Designing a minibinder against ribonuclease VapC49

The target is ribonuclease VapC49 from Atribacteria: MIAYFDTSALIKFYIDEKDSDLVKETVKSSEVVFTSKISYVEMFSVFSRIKRDQAITENDYRRILKSFIVDWESYAVIEITNRILNISSQLFEFYPLRSLDALHLGSALFTQKEVDEDIAFVCFDNRLWKAAKEENFKVIPESLND

The starting binder is: MKKNKKQWDESFKLLAEIAVKMIKFLKRFGDDDDDDDDDEEIEKRYGRVQRYLYKILARIAKELKQ

Modelled complex:
């Protein structure tokens, strides 16, 4: 499949937590993984927070960060263009999204149109997941847990 | 017209990037733990990538037609 991952999905690939097995299976089943260029900064922010909260060791933090930097070269990273900014900014008329969530959804909408293929949208944020479903993406997971 | 040429250049750049990343992704995530993958599973993964690459080429060919 072709899949778009937001940061809530990407983090589960690197940090062992709820739904990590589903995310790892999704990556294995994919031929390409799309994400936004902003995910790079978001991932560093999340890894740093998890370390500060002592949910991972310093050694695990360094190992995970190195792994992410290497993997980044294999993700199809969508640039933040004016076209994507225009798509993303219109989404606030329909969905109660945070700014970066709208950027993710706008990037996925642009990508799906350009590749002319159905893209699975992978995320674990409730508002973004619902908006992606309303935009007729195949959503992963099929239902969100508490 | 300038808009159309710019749109073609952006679409071509994206399509080329996707083709490169499908190959890199398969190398990075596709085969590392699969010592016992049978030839059928390998052919299925290769076949899906090949199908996407052919679709990309067909899109490019269509856009070059007048």
């Amino acid at each position: 499949m072709i899949a778009y991952f937001d940061t809530s999905a990407l983090i589960k690939f690197y940090i062992d937590e709820k739904d990590s097995d589903l995310v790892k299976e999704t990556v294995k089943s994919s031929e390409v993984v799309f994400t936004s260029k902003i995910s790079y900064v978001e991932m560093f922010s999340v890894f740093s927070r998890i370390k500060r909260d002592q949910a991972i060791t310093e050694n695990d933090y360094r190992r995970i960060l190195k792994s992410f930097i290497v993997d980044w070269e294999s993700y199809a990273v969508i640039e933040i263009t004016n076209r994507i900014l225009n798509i993303s900014s219109q989404l606030f008329e329909f969905y109660p999204l945070r700014s970066l969530d709208a950027l993710h959804l706008g990037s996925a909408l642009f990508t799906q149109k350009e590749v002319d293929e159905d893209i699975a949208f992978v995320c674990f944020d409730n508002r973004l997941w619902k908006a992606a479903k309303e935009e007729n993406f195949k959503v992963i997971p099929e239902s969100l847990n508490d | 017209m300038k808009k159309n040429k710019k749109q073609w250049d952006e679409s071509f750049k994206l399509l080329a990037e996707i083709a490169v990343k499908m190959i890199k992704f398969l190398k990075r995530f596709g085969d590392d733990d699969d010592d016992d993958d049978d030839d059928e599973e390998i052919e299925k993964r290769y076949g899906r990538v090949q199908r996407y690459l052919y679709k990309i080429l067909a899109r490019i060919a269509k856009e070059l037609k007048q």

All structures and binding changes here are computed predictions, not laboratory measurements.

1. The first swap in the binder, p.Lys24Glu, is predicted to impair binding. In the first helix, Lys24 rests against the target's Ser74, which glutamate hardly reaches, and the binder's Lys21 loses a hydrogen bond to the backbone of target Tyr75. A negative charge may sit poorly near the target's Glu73. The starting sequence remains the working design.

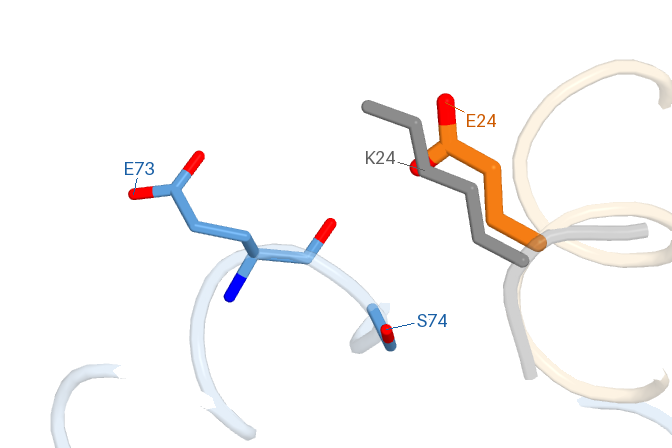
The p.Lys24Glu swap beside target Glu73 and Ser74, with the old side chain gray, the new one orange and target residues blue. These views use one predicted model apiece and draw its polar contacts as dashes; the text goes by what most predictions agree on, which may be fewer bonds.

2. With p.Ser11Thr, predicted affinity rises. Threonine keeps serine's hydrogen bond to target Glu114, and its extra methyl group may help seat the first helix. Further along, binder Glu10 meets target Thr81 and binder Glu17 engages target Ala76 and Val77, although Lys21 gives up a hydrogen bond to the backbone of target Glu73. This becomes the working design.

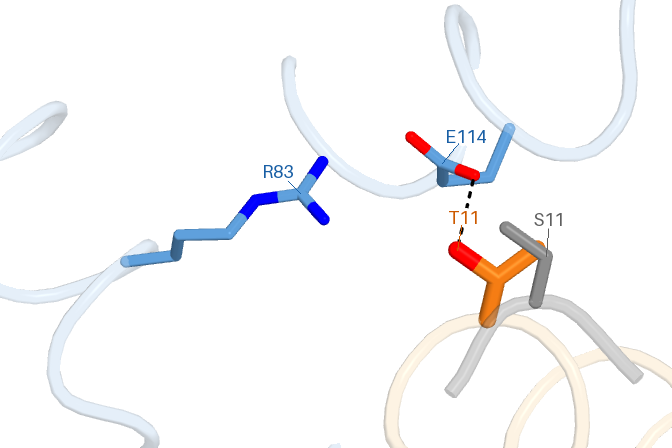
The p.Ser11Thr swap with target Arg83 and Glu114.

3. The swap p.Lys24Phe leaves predicted affinity about the same. The ring lies against target Ser74 as lysine does, suggesting that this position needs no positive charge and gains little from a hydrophobic group. Lysine stays.

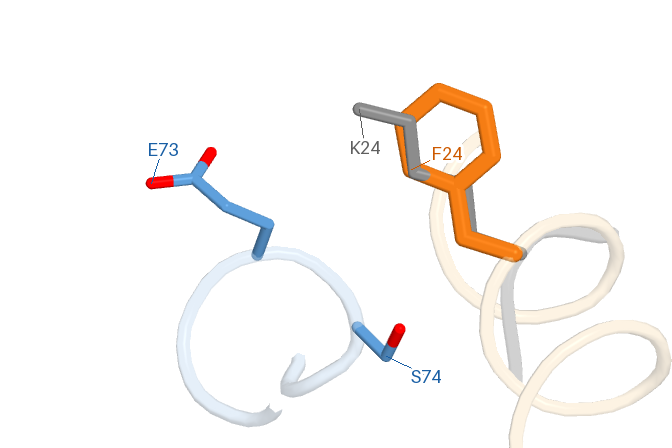
The p.Lys24Phe swap near target Glu73 and Ser74.

4. Together, p.Leu14Ala and p.Arg59Lys are predicted to diminish binding greatly. The variant has no reliable placement on the target. In the working design, Leu14 packs against target Phe110 and Glu114, while Arg59, in the second helix, forms a salt bridge and a hydrogen bond with that glutamate. Alanine probably leaves a gap, but this trial cannot separate the swaps. Neither is kept.

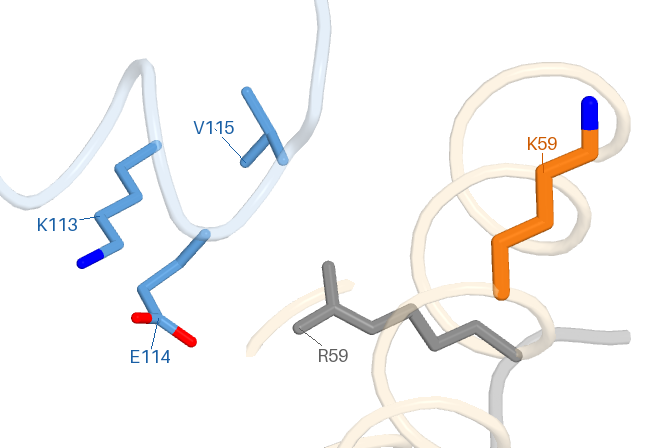
The p.Arg59Lys swap, overlaid on the earlier pose, with target Lys113, Glu114 and Val115.

5. The pair p.Ile18Gln and p.Phe29Leu is strongly disfavored by the calculation. Ile18 normally touches target Phe34 and Val115, and Phe29 nestles among target Phe13, Val27, Asp71 and Tyr75. A polar amide on the first patch or a smaller side chain in the second could explain why no dependable pose emerges. Both swaps are dropped.

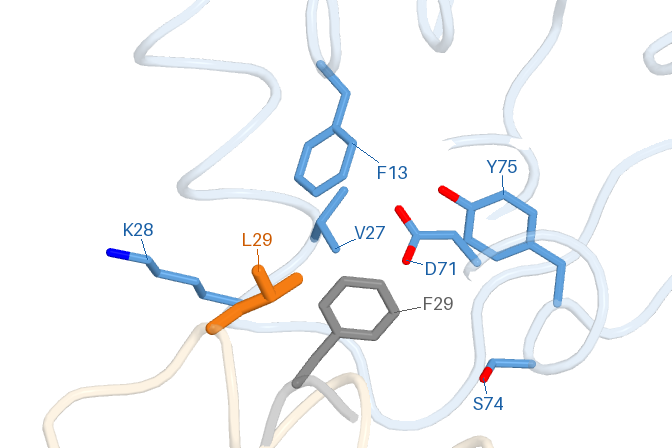
The p.Phe29Leu swap among target Phe13, Val27, Lys28, Asp71, Ser74 and Tyr75.

6. Combining p.Met22Phe with p.Lys24Tyr makes little difference to predicted binding. Phenylalanine keeps methionine's contacts with target Ile2 and Val32 and adds Glu31, while tyrosine still lies on target Ser74. Elsewhere, binder Leu15 reaches target Val115, but binder Glu10 loses its salt bridge to target Arg83. Gains and losses may cancel, and the working design stands.

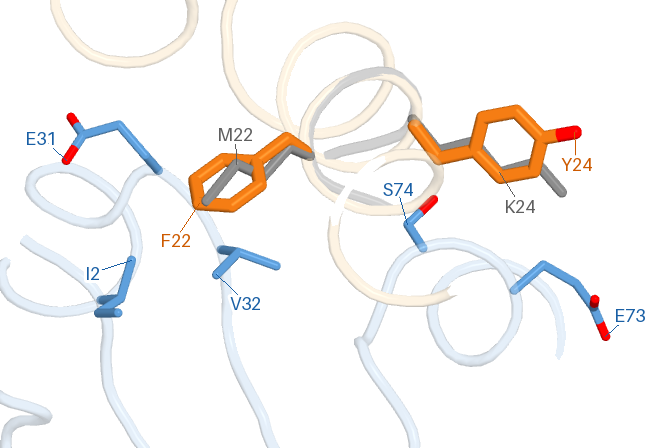
The p.Met22Phe and p.Lys24Tyr swaps with target Ile2, Glu31, Val32, Glu73 and Ser74.

7. Predicted affinity falls sharply with p.Glu17Gln and p.Arg45Asp. Glu17 had touched target Ala76 and hydrogen-bonded to the backbone of Val77; Arg45, in the second helix, had bonded to the backbone of target Lys28. The new arrangement is too uncertain to read. Aspartate cannot replace arginine as a hydrogen-bond donor, though the loss of charge at 17 may also matter. Both are discarded.

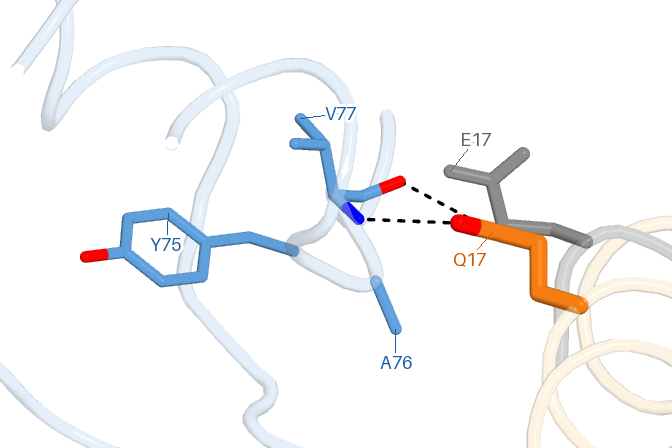
The p.Glu17Gln swap beside target Tyr75, Ala76 and Val77.

8. The swaps p.Gln7Glu and p.Ile18Thr are predicted to improve binding. Glu7 keeps glutamine's packing against target Arg83 and adds a hydrogen bond through its own backbone; its charge plausibly suits the arginine too. Thr18 stays on target Phe34 but lets go of Val115, which binder Leu14 and Leu15 now touch. The smaller residue may let its neighbors settle closer. The pair shares the credit and enters the working design.

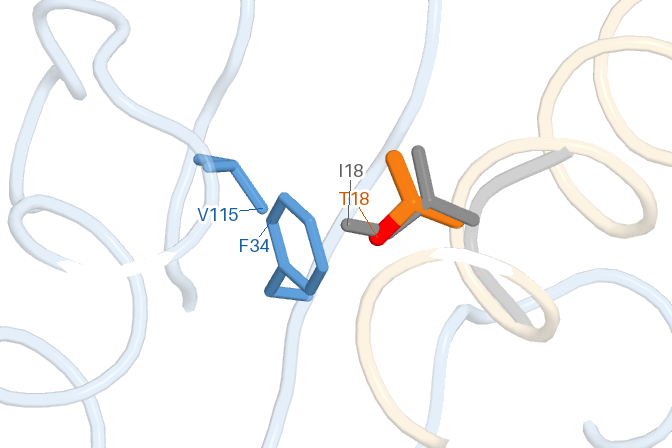
The p.Ile18Thr swap with target Phe34 and Val115.

9. With p.Met22Leu and p.Phe29Leu, predicted affinity is far lower. Met22 had covered target Ile2 and Val32, and Phe29 had filled the site around target Phe13 and Tyr75. Leucine at 29 again accompanies an unresolved pose, as in trial 5, suggesting that the aromatic ring matters, although it is not tested alone. Neither swap is retained.

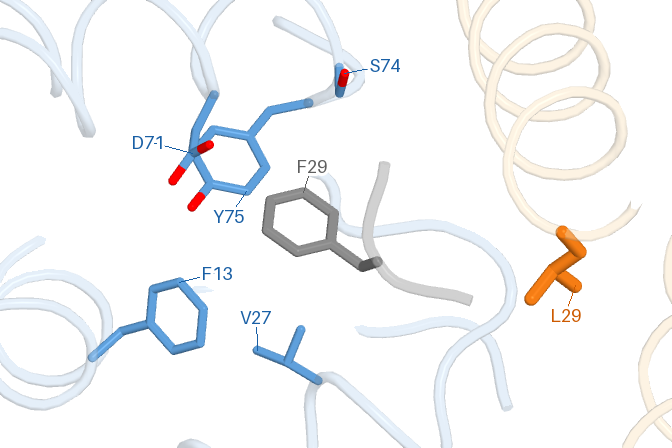
The p.Phe29Leu swap, superimposed on the earlier pose, with target Phe13, Val27, Asp71, Ser74 and Tyr75.

10. The combination of p.Thr11Arg and p.Thr18Leu is disfavored by the calculation. Arg11 replaces threonine's hydrogen bond and packing against target Glu114 with a salt bridge, and Leu18 extends from target Phe34 to Val32 and Val115. However, binder Lys3 loses its salt bridge to target Glu114, Glu7 its hydrogen bond to target Arg83, and Leu14 its contact with target Thr111. Larger side chains may gain locally while displacing the helix. Both threonines stay.

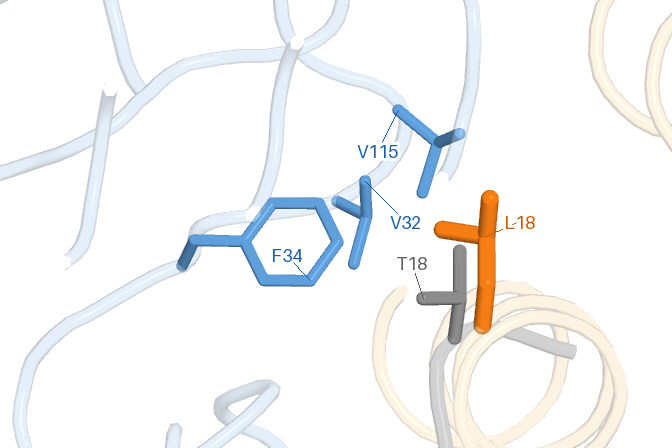
The p.Thr18Leu swap against target Val32, Phe34 and Val115.

11. Introducing p.Thr18Gln and p.Lys55Arg is predicted to impair binding severely. Thr18 had rested on target Phe34, and Lys55, in the second helix, had paired with target Glu117; now the binder cannot be placed with confidence. Arginine preserves the charge, whereas glutamine at 18 recurs from trial 5, making a long polar side chain on that hydrophobic patch the likelier cause. The working design is unchanged.

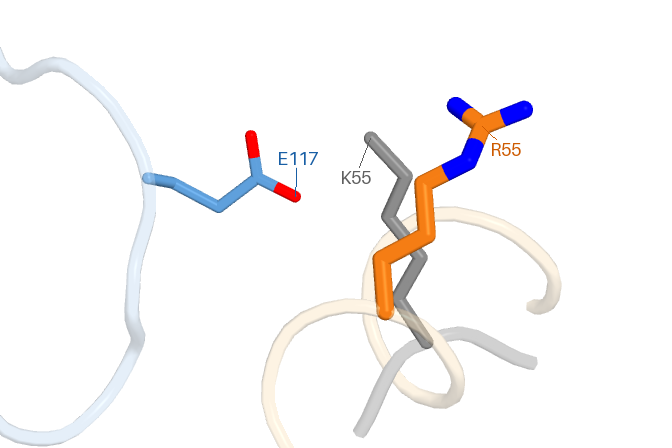
The p.Lys55Arg swap, laid over the earlier pose, with target Glu117.

12. Predicted affinity falls steeply with p.Leu15Ile, p.Arg28Glu and p.Arg48Ser. The original residues pack against target Val115, form a salt bridge with target Asp71 and form another with target Glu31, respectively. The variant gives no trustworthy pose. Reversing one charge and removing another beside acidic residues probably costs attraction, though isoleucine's branching could contribute. None is kept.

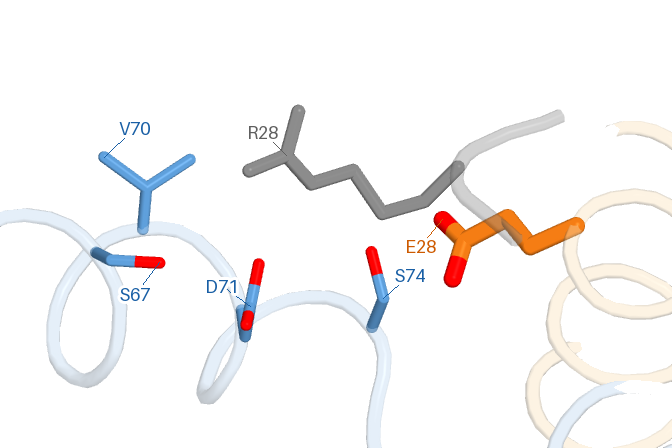
The p.Arg28Glu swap, overlaid on the earlier pose, with target Ser67, Val70, Asp71 and Ser74.

13. The swaps p.Glu10Arg and p.Phe25Lys are predicted to diminish binding drastically. Glu10 had paired with target Arg83, and Phe25 had lain among target Val27, Ser30, Glu31, Val32, Val33 and Tyr75. No clear pose results. Arginine would face a like charge and lysine would bring a charge into a largely hydrophobic site, so either could be responsible. Both are set aside.

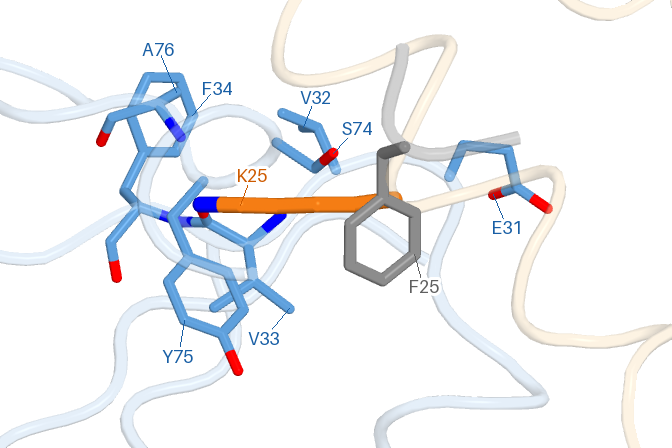
The p.Phe25Lys swap, superimposed on the earlier pose, with target Glu31, Val32, Val33, Phe34, Ser74, Tyr75 and Ala76.

14. The set p.Met22Leu, p.Tyr52Leu and p.Arg59Lys is predicted to boost binding. Leu22 keeps target Val32 and trades Ile2 for Glu31, while Leu52 preserves tyrosine's contacts with target Ile2, Glu31 and Glu117. Lys59 gives up arginine's bonds to target Glu114 and leans on Val115. Binder Lys55 also gains a hydrogen bond to the backbone of target Asp116, and binder Lys13 reaches target Glu79. Slimmer side chains may let the second helix fit better, though no swap is isolated. All three join the working design. Their acceptance here points to p.Leu14Ala in trial 4 and p.Phe29Leu in trial 9 as the likelier sources of those losses.

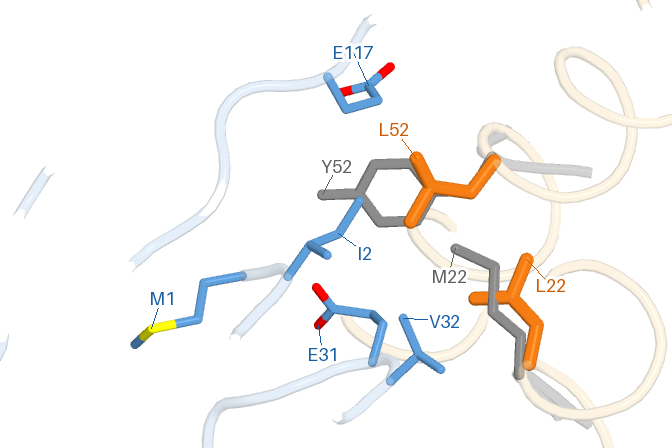
The p.Tyr52Leu and p.Met22Leu swaps with target Met1, Ile2, Glu31, Val32 and Glu117.

15. On its own, p.Leu22Arg makes predicted affinity fall sharply. Leucine had packed against target Glu31 and Val32, and arginine yields no credible pose despite the nearby acid. Since methionine, phenylalanine and leucine each appear in well-placed designs, this position seems to need a nonpolar side chain. Leucine stays.

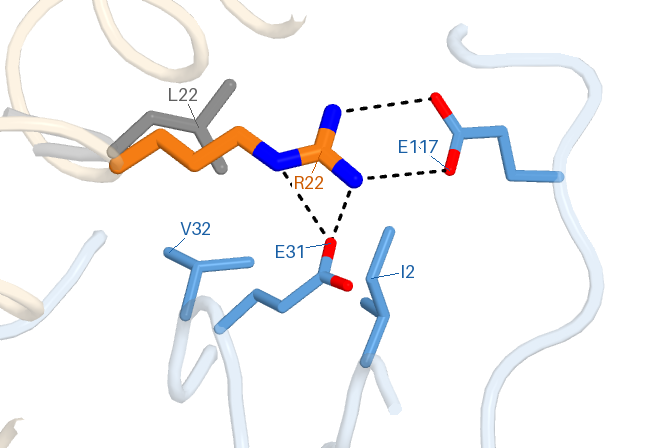
The p.Leu22Arg swap with target Ile2, Glu31, Val32 and Glu117.

16. Pairing p.Glu10Arg with p.Phe25Ile is heavily disfavored by the calculation. Glu10 is again unavailable to target Arg83, and the binder's position becomes uncertain. Isoleucine is hydrophobic but may be too short to span target Val27, Val33 and Tyr75 as phenylalanine does; the charge reversal alone could also explain the result. Neither is adopted.

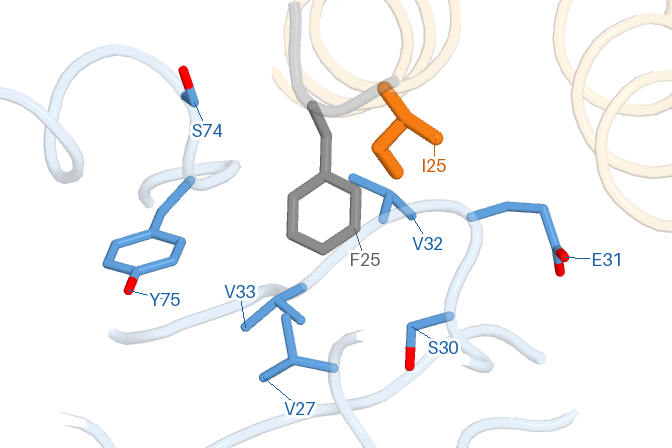
The p.Phe25Ile swap, laid over the earlier pose, with target Val27, Ser30, Glu31, Val32, Val33, Ser74 and Tyr75.

17. With p.Lys6Arg, predicted affinity is essentially unchanged. Lys6, early in the first helix, has no lasting contact with the target, and arginine only grazes target Asn82. The position appears peripheral, and lysine remains.

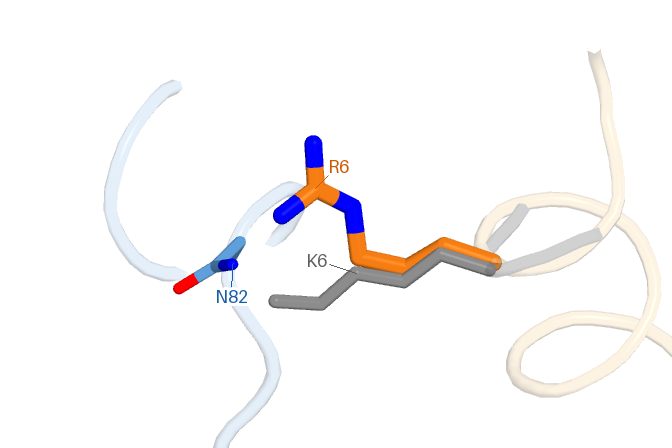
The p.Lys6Arg swap near target Asn82.

18. Predicted affinity is much lower with p.Glu10Arg and p.Phe25Tyr. Tyrosine keeps the ring that lay against target Val27 and Val33, adding only a hydroxyl, yet no reliable pose appears. That hydroxyl may not fit, but every variant at 25 also carries Arg10, so repulsion from target Arg83 could account for them all. The working design is retained.

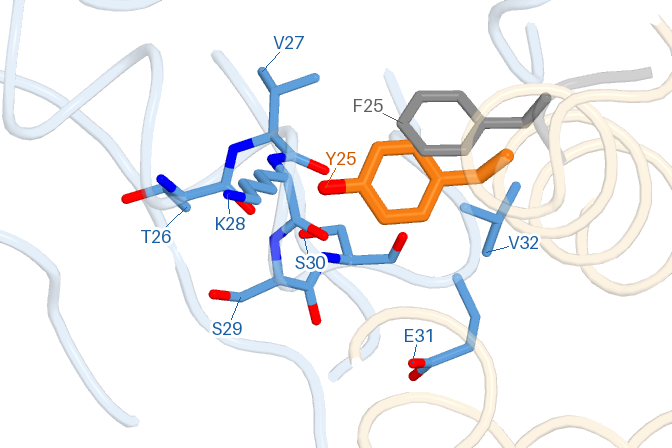
The p.Phe25Tyr swap, overlaid on the earlier pose, with target Thr26, Val27, Lys28, Ser29, Ser30, Glu31 and Val32.

19. The swaps p.Leu15Lys and p.Glu17Arg are predicted to impair binding greatly. Leu15 had touched target Val115, and Glu17 had met target Ala76 and the backbone of Val77. The new contacts cannot be established. Lysine suits a nonpolar partner poorly, and arginine cannot accept a hydrogen bond as glutamate can, so either may contribute. Both are dropped.

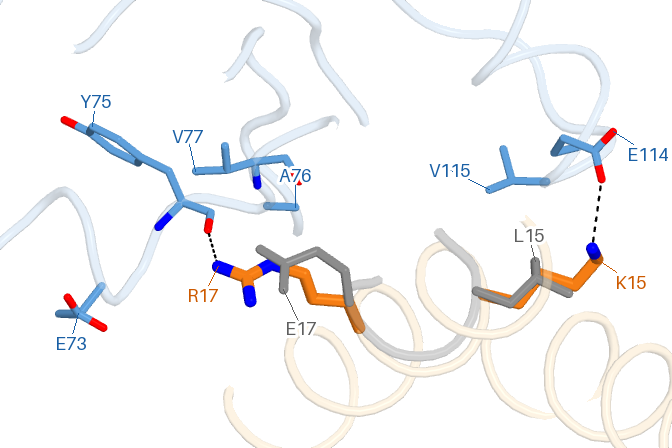
The p.Glu17Arg and p.Leu15Lys swaps with target Glu73, Tyr75, Ala76, Val77, Glu114 and Val115.

The best design overall comes from trial 14 and carries p.Gln7Glu, p.Ser11Thr, p.Ile18Thr, p.Met22Leu, p.Tyr52Leu and p.Arg59Lys. Its predicted affinity is far higher than that of the starting binder, and its interface is modelled with confidence.

The final sequence is: MKKNKKEWDETFKLLAETAVKLIKFLKRFGDDDDDDDDDEEIEKRYGRVQRLLYKILAKIAKELKQ

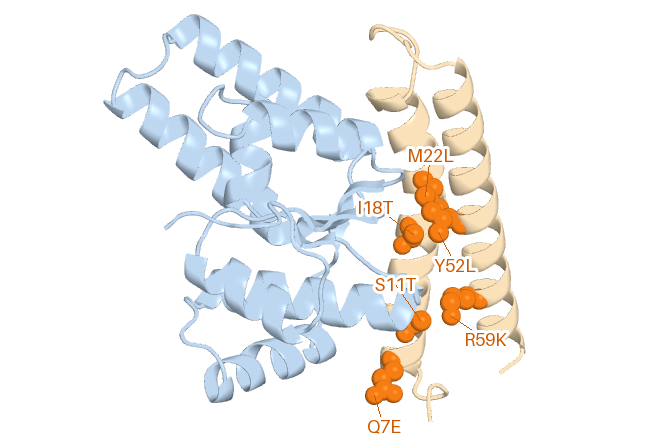
The whole final complex, with the target pale blue, the binder pale orange and side chains that differ from the start as orange spheres.

Against this target, the predictions favor a largely nonpolar stripe along the binder's first helix: Leu14 on target Phe110 and Val115, Leu15 on Val115, a hydrophobic residue at 22 on Val32, and Phe25 and Phe29 around Val27 and Tyr75. Compact threonines suit binder position 11, beside target Glu114, and position 18, over target Phe34. In the second helix, Leu52 covers target Ile2 and Lys59 rests on target Val115.

Around that stripe, the favored design matches charges. Binder Glu7 and Glu10 face target Arg83, while binder Lys13, Arg28 and Arg48 pair with target Glu79, Asp71 and Glu31, respectively. Binder Arg51 and Lys55 meet target Glu117, and binder Glu17, Lys21 and Arg45 hydrogen-bond to the target's backbone. Binder positions 6 and 24 allow some variation.

The calculations argue most directly against arginine at binder position 22 and glutamate at 24. Evidence from combined swaps also discourages shrinking Leu14 or Phe29, placing glutamine at 18, enlarging both threonines, adding charge to the nonpolar stripe, and reversing the charges that complement the target.